Changes to a minibinder against a bacterial short chain dehydrogenase

The target is a bacterial short chain dehydrogenase, or possibly one domain of it.

Target sequence: MKKTVLITGASAGIGRATAIFLAEHGYNVYGAARRIEKMADLTAYGIKPIVLDVTVDHSVEACVEQIINESGSIDILVNNAGFGSEGAIEDVTKQDAKYQMDVNVFGAMHLTQLVLPKMRENGYGKIINISSVCP

Starting minibinder: MPPSITLEPGVLPDADGNEVDVFVINMLASVDPEDVKEAQKEAKRRDPKTPLVFNITVVRDGEPTEDADLATAFVIALIAPED

Folding the sequences together gives this model.
């Protein structure tokens, strides 16, 4: 059985590159973003685009429910939404950076809480939280 | 393990409020991937079925695309081939 991966912030940067690599190497990959139109080309790799706004509780719940209904589990969660997923940090105003840090921390925790029951049941799970800092 | 990687037991709540035991592996993206493999081996030796939580910090000190490429390679190494 293929491992199922949910990658947040998959439309660009680290998330996009990770999604492509994993899809090419036998993973069942869901690429999540607030707007999925920039991910349309990813379907050629077998990546499944899925709408996710980590700041909206029902969006998070709907995303996880859809993946579990379609694929049975989320074995690997890559929390990469927002901060550091779209480019250089100097492109983000100080207020935007604080907002993104606040919501990405809470959004990543919400996703984590939703995937943990099945990971515990299956006896397998990897949760990968990516953050970035400037020197 | 080098000082830039830590392996600690942890407890996280799931969506039902239950406590789930995890191993937390904290690292910089600049560490040697072999050292991360050793941390994962130790976690599996302690409990092979416990979920792993990796907290990866990418320190940006180069071109944005170079930093993203390095972080991508590191994340891929953590997930490891199916073999």
């Amino acid at each position: 059985m293929k491992k199922t991966v949910l990658i947040t912030g998959a439309s660009a940067g680290i998330g996009r590159a990770t999604a492509i690599f994993l899809a090419e190497h036998g993973y069942n990959v869901y690429g999540a973003a607030r707007r999925i139109e920039k991910m349309a080309d990813l379907t050629a790799y077998g990546i499944k685009p899925i709408v996710l706004d980590v700041t909206v509780d029902h969006s998070v719940e709907a995303c996880v429910e859809q993946i579990i209904n379609e694929s049975g589990s989320i074995d690997i969660l890559v929390n990469n939404a927002g901060f550091g997923s779209e480019g250089a940090i100097e492109d983000v105003t100080k207020q935007d950076a604080k907002y993104q840090m606040d919501v990405n921390v809470f959004g990543a925790m919400h996703l984590t809480q939703l995937v943990l029951p099945k990971m515990r049941e299956n006896g397998y799970g990897k949760i990968i939280n990516i953050s970035s800092v400037c020197p | 393990m080098p000082p830039s990687i830590t392996l600690e037991p942890g407890v996280l709540p799931d969506a039902d409020g239950n406590e789930v035991d995890v191993f937390v592996i904290n690292m910089l993206a600049s560490v040697d991937p072999e050292d991360v493999k050793e941390a994962q081996k130790e976690a599996k030796r302690r409990d092979p079925k416990t979920p792993l939580v990796f907290n990866i910090t990418v320190v940006r000190d180069g071109e944005p695309t170079e930093d993203a490429d390095l972080a991508t390679a590191f994340v891929i190494a953590l997930i490891a081939p199916e073999d």

All structures and binding effects described here are computed predictions, not experimental observations.

Round 1 makes the change Asn55Asp in the starting binder, which is the initial reference. It is predicted to destabilize the complex strongly. Asn55, on binder strand 3, hydrogen bonds to target Asn129, whereas the Asp variant cannot be placed reliably on the target. Aspartate is similar in size, so its charge or its inability to donate a hydrogen bond may be responsible.

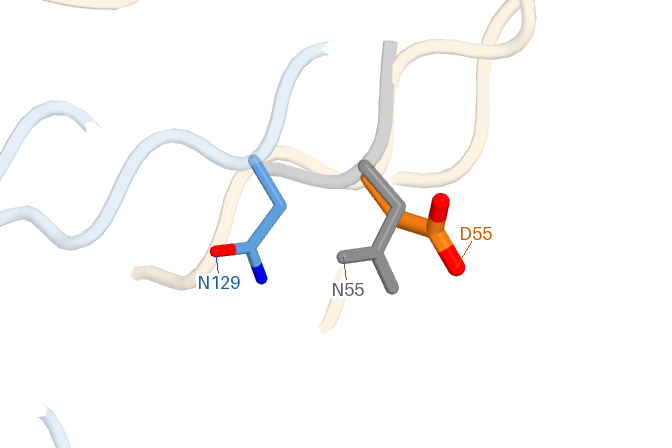
Asn55Asp laid onto the reference pose, with the old side chain in gray, the new one in orange and target Asn129 in blue. Throughout, dashed lines are the polar contacts of just the one model drawn; the text follows the consensus of the predictions, so the two can differ.

Round 2, Leu52Ile + Ile76Leu, scores level with the reference and is not kept. Binder residue 52 bonds to target Gly125 and Ile127 through its backbone, which either side chain allows. On binder helix 2, residue 76 trades target Phe21 for His25, while Thr72 picks up Phe21 and Val75 loses target Ile130. The packing seems merely redistributed.

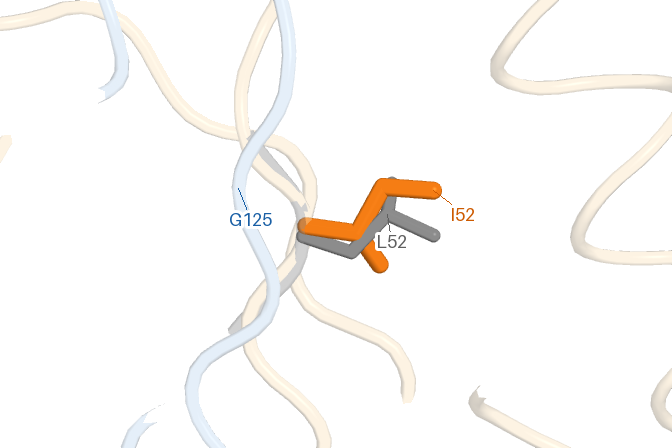
Leu52Ile beside target Gly125.

Round 3 tries Val20Leu + Arg60Lys, a much poorer predicted binder. In the reference, Val20 rests against target Leu116 and Arg120, while Arg60 touches target Ser132 and pairs with the backbone of Val133. The variant shifts, putting Leu20 by target Ile14 and Lys60 by target Gly123. Neither change can be blamed separately.

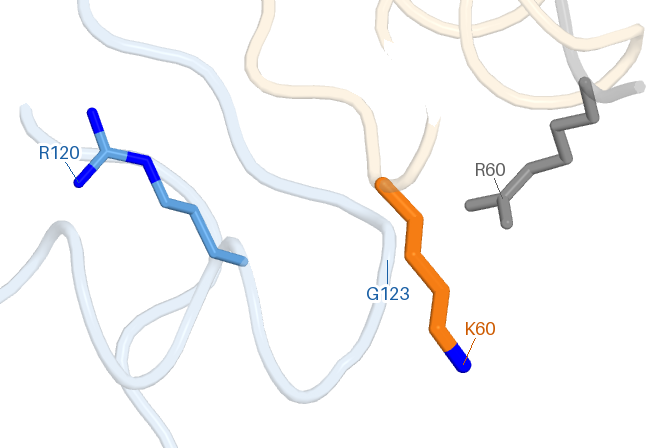
Arg60Lys with target Arg120 and Gly123, the old binder laid onto the new pose.

In round 4, Pro13Trp has a strongly negative predicted effect. Pro13, on binder strand 1, only grazes target Gln113 and Leu116. The tryptophan lies against target Phe21 in a different binding arrangement, suggesting that the original one either needs proline or cannot accommodate so large a ring.

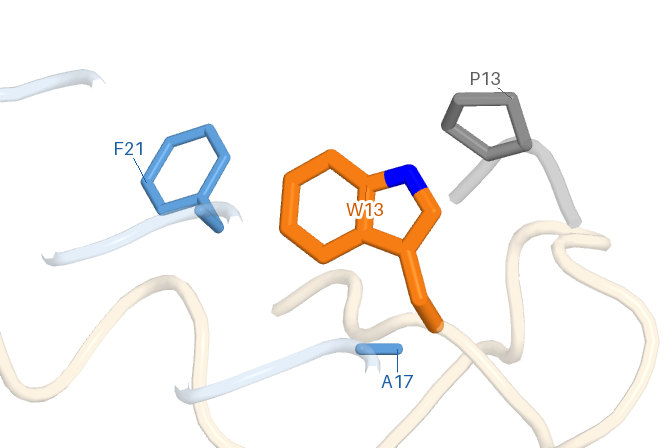
Pro13Trp with target Ala17 and Phe21, the old binder laid onto the new pose.

Round 5, Asp14Asn, is computed to be unfavorable. Binder residue 14 still touches target Pro117, but the neutral amide cannot keep the salt bridge to target Arg120. Contacts also fall away elsewhere, including the backbone bond from binder Val58 to target Val133, so the lost charge pair may be only part of the cause.

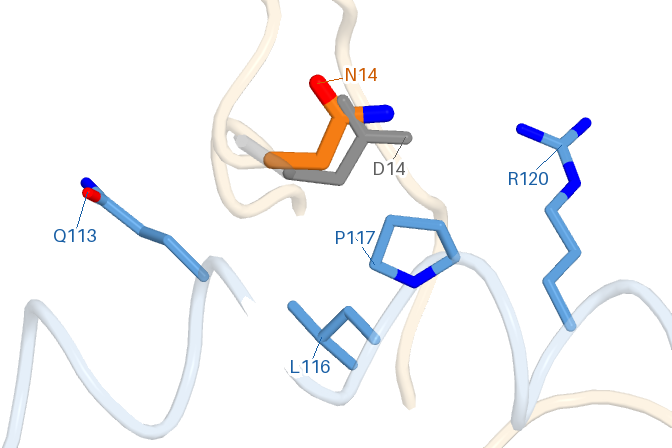
Asp14Asn among target Gln113, Leu116, Pro117 and Arg120.

Round 6 tests Pro13Lys, which scores far below the reference. The binder shifts, leaving the lysine just brushing target Ile14 and Ala17. Binder Asp14 loses its salt bridge, and Ala15 its packing against target Gln113 and Leu114. Since tryptophan and lysine both disturb the pose, proline may matter by shaping the backbone that presents these neighbors.

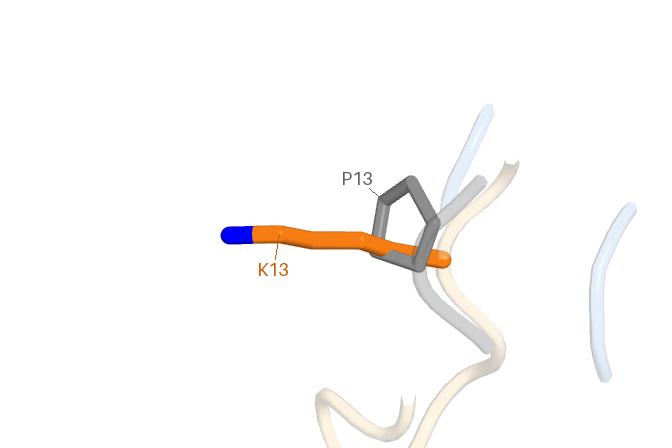
Pro13Lys, with the old binder laid onto the new pose and no target residue close enough to draw.

Round 7, Ile76Tyr, is predicted to leave stability about unchanged. Where isoleucine meets only target Phe21, the larger ring also reaches Leu22, His25 and Tyr27. However, binder Val75 and Ile79 lose target Ile130 and Ile128, respectively, and the Asp14 salt bridge disappears. Gains and losses plausibly cancel, and the reference stands.

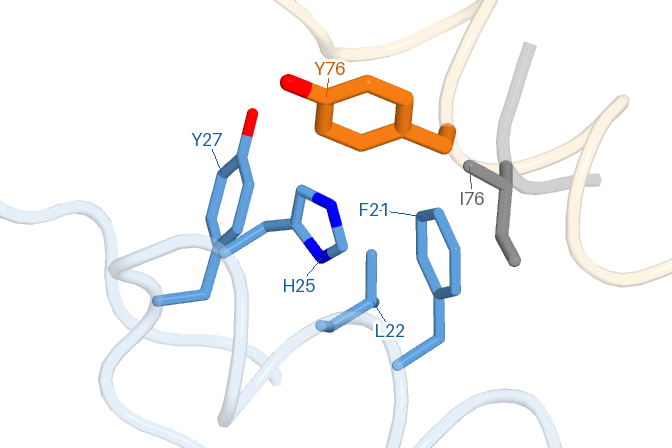
Ile76Tyr with target Phe21, Leu22, His25 and Tyr27.

In round 8, Val11Ile is computed to be neutral and is set aside. Neither side chain at this strand 1 position makes lasting contact with the target, so the extra methyl group probably has nothing to act on.

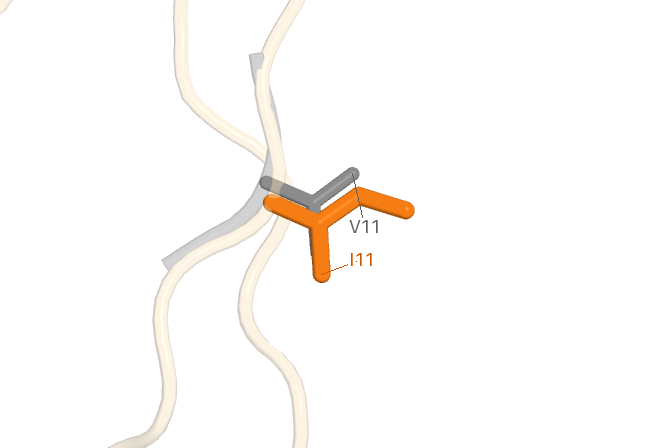
Val11Ile, with no target residue close enough to draw.

Round 9 combines Pro13Lys + Thr72Asn and is predicted to destabilize the complex greatly. The binder docks differently: residue 72 leaves target Ala17 and hydrogen bonds to target Lys126, while Lys13 makes only glancing contact. Pro13Lys is already very damaging alone, so this says little about Asn72.

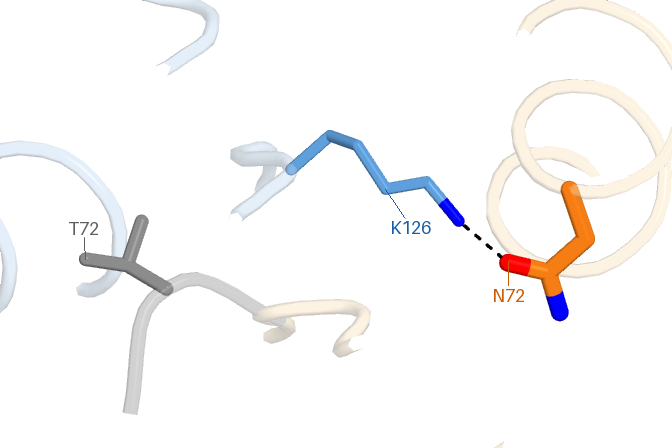
Thr72Asn with target Lys126, the old binder laid onto the new pose.

Round 10, Val58Tyr, scores about the same as the reference and is not adopted. This strand 3 residue keeps its backbone bonds to target Ser131 and Val133, and its packing spreads from target Ser132 to Ile14, Ile130 and Ser131 as well. The Asp14 salt bridge is lost. There appears to be room for a ring, but no net reward.

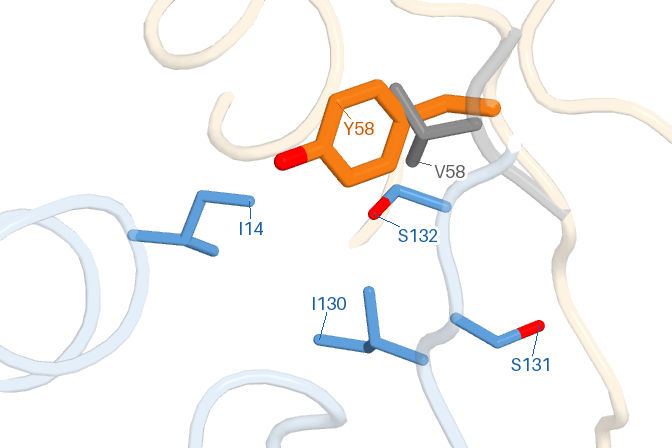
Val58Tyr with target Ile14, Ile130, Ser131 and Ser132.

Round 11 introduces Pro64Ile, and the predicted effect is strongly negative. Neither residue at this loop position holds a contact with the target, yet the binder shifts, and its Pro51, Val59 and Arg60 come away from target Gly125, Pro135 and Ser132. Proline may restrain the loop between strand 3 and helix 2 in a useful shape.

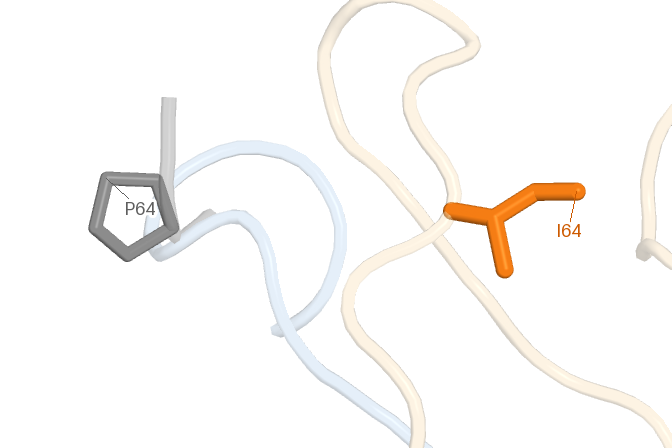
Pro64Ile, with the old binder laid onto the new pose and no target residue close enough to draw.

Round 12, Ala15Gln + Val59Ile, gives neither a better nor a poorer predicted binder, so the reference remains. Binder residue 15 retains its backbone bond to target Gln113 and its contact with Leu114, and residue 59 stays against target Pro135. They give up packing on Gln113 and Val133, respectively, perhaps offset by binder Pro51 reaching target Leu116 and Met119.

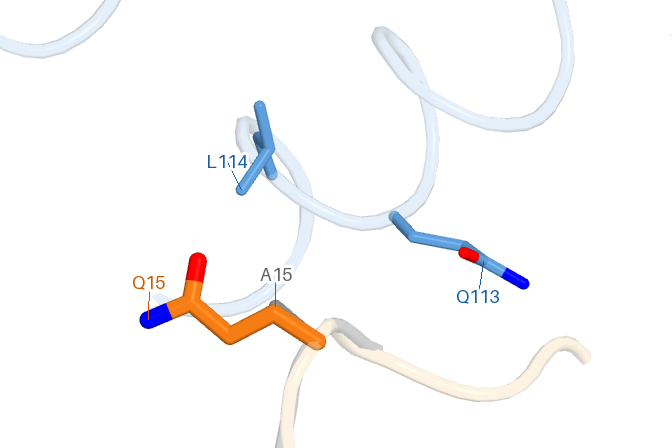
Ala15Gln beside target Gln113 and Leu114.

In round 13, Asn18Asp + Arg60Phe scores below the reference. Binder residue 18 loses a faint contact with target Arg120, and Ala15 stops packing against target Gln113, while Phe60 preserves the contacts with target Ser132 and Val133. These small differences do not clearly explain the result or single out either change.

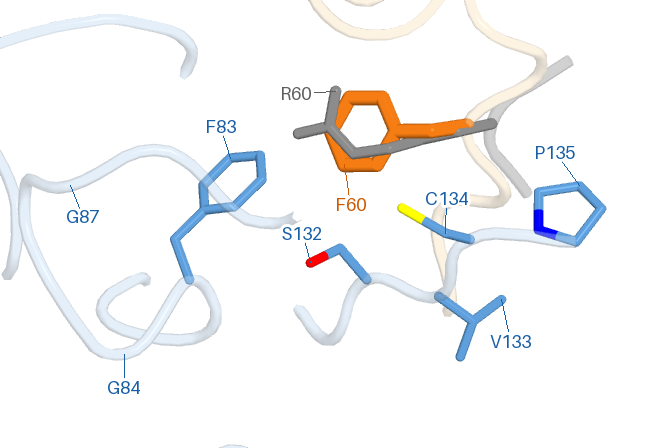
Arg60Phe with nearby target residues, including Phe83, Ser132, Val133 and Pro135.

Round 14, Ala80Leu, is predicted to stabilize the complex. Ala80, in the loop after binder helix 2, scarcely reaches target Tyr27, whereas leucine lies against both Phe21 and Tyr27. Covering these aromatic rings with a longer nonpolar side chain likely supplies the gain, which comes despite losing the Asp14 salt bridge and Ala15's packing on target Gln113. This variant becomes the reference.

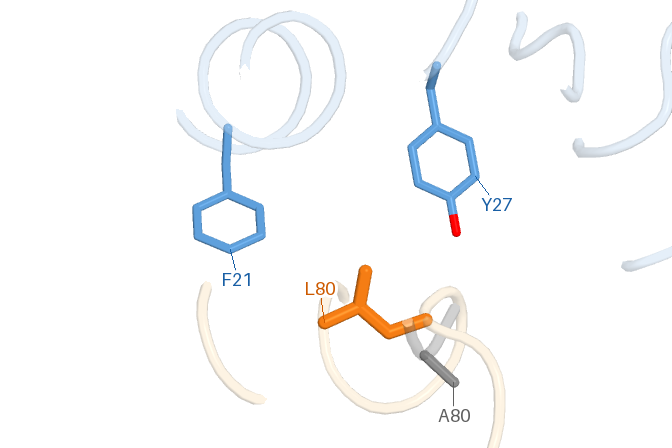
Ala80Leu with target Phe21 and Tyr27.

Round 15 makes Val58Ala in the new reference and is computed to be unfavorable. The backbone bonds to target Ser131 and Val133 survive, but alanine no longer packs against Ser132, and binder Val59 loses target Val133. With tyrosine tolerated earlier, the position seems to need at least the bulk of valine.

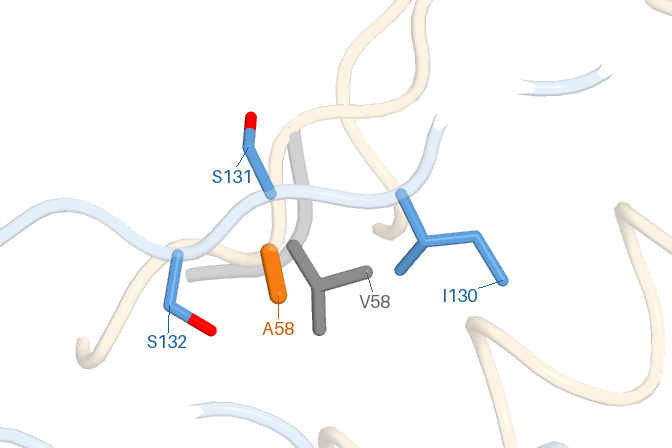
Val58Ala beside target Ile130, Ser131 and Ser132.

For round 16, Ala15Ser + Ala71Leu, the predicted effect is positive. Binder Ser15 keeps alanine's contacts and adds a hydrogen bond from its hydroxyl to the backbone of target Gln113. On helix 2, Leu71 retains target Ile14 and extends to Phe83, a good match for a nonpolar side chain. Binder Ile79 switches a backbone hydrogen bond from target Tyr27 to Lys126, and Ile56 loses target Ile128. Either change could account for the gain, and both join Leu80 in the reference.

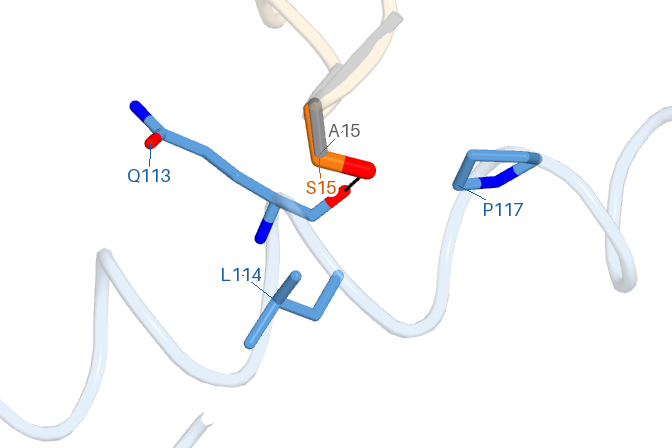
Ala15Ser with target Gln113, Leu114 and Pro117.

Round 17, Arg60Leu + Leu78Ile, yields a far poorer predicted binder. In the reference, Arg60 contacts target Phe83, Ser132 and Val133, and the backbone of Leu78 bonds to target Lys126. The binder shifts and these interactions vanish, leaving Leu60 skimming target Leu116 and Ile78 skimming target Gln100 and Asn104. This round alone cannot apportion the damage.

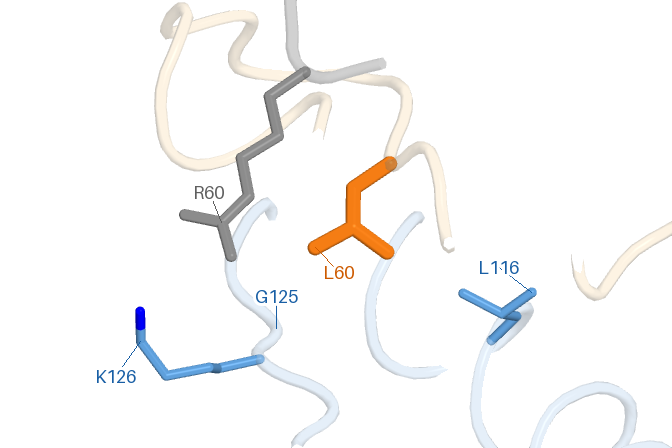
Arg60Leu with target Leu116, Gly125 and Lys126, the old binder laid onto the new pose.

Round 18 pairs Pro48Tyr + Leu78Ile and is predicted to destabilize the complex. Binder residue 48 loses a marginal contact with target Gly123, while Ile78 keeps the bond to target Lys126 and gains packing on Ile128. The contacts offer no clear explanation. Removing a loop proline or placing a beta-branched residue in a helix could each carry a cost.

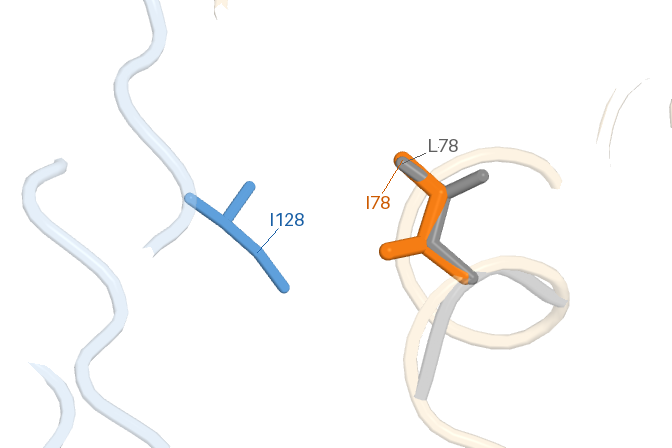
Leu78Ile beside target Ile128.

Round 19 takes Arg60Leu alone, which scores below the reference. Leucine keeps target Ser132 and Val133 but loses Phe83. Binder Leu71 and Thr72 also leave target Ile14 and Ala17, although Asp69 gains contacts nearby. Arginine's long reach may suit this spot better. The penalty is smaller than in round 17, suggesting that Leu78Ile contributes there.

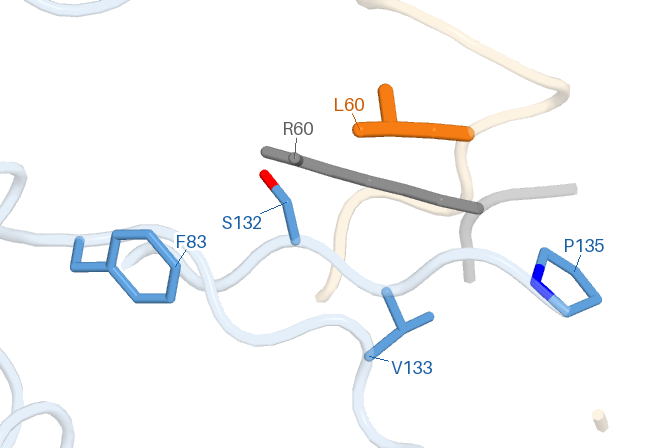
Arg60Leu with target Phe83, Ser132, Val133 and Pro135.

The best design is the reference from round 16, carrying Ala15Ser + Ala71Leu + Ala80Leu. It is a far better predicted binder than the starting design, and its interface is modelled with confidence.

Final sequence: MPPSITLEPGVLPDSDGNEVDVFVINMLASVDPEDVKEAQKEAKRRDPKTPLVFNITVVRDGEPTEDADLLTAFVIALILPED

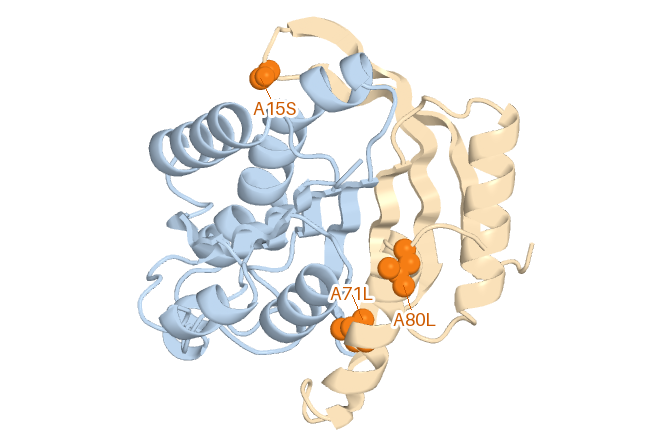
The final complex, with the target in pale blue, the binder in pale orange and the side chains that differ from the start as orange spheres.

The predictions favor a binder whose strand 3, from residue 52 to 60, pairs backbone to backbone with the target from Gly125 to Val133. Along that strand they prefer the neutral amide of Asn55 opposite target Asn129, at least valine's bulk at 58, and arginine at 60 near target Phe83.

They also favor nonpolar side chains from helix 2 and the following loop over the target's hydrophobic surface. Binder Ile76 and Ile79 contribute throughout, and leucine at 80, against target Phe21 and Tyr27, is the only gain traced to a single change. Leucine at 71, by target Ile14 and Phe83, and serine at 15, bonded to the backbone of target Gln113, are favorable as a pair. Binder Leu12 and Val20 cover target Leu116, and aspartate is preferred to asparagine at 14, although the best design lacks its salt bridge.

The predictions argue against replacing binder Pro13 or Pro64, despite their scant contact with the target, and against a negative charge at 55, alanine at 58 or leucine at 60. Isoleucine at 78 is suspect but untested alone. Tyrosine at 58 or 76 touches more of the target without improving predicted binding, so added bulk is best judged by what happens across the whole interface.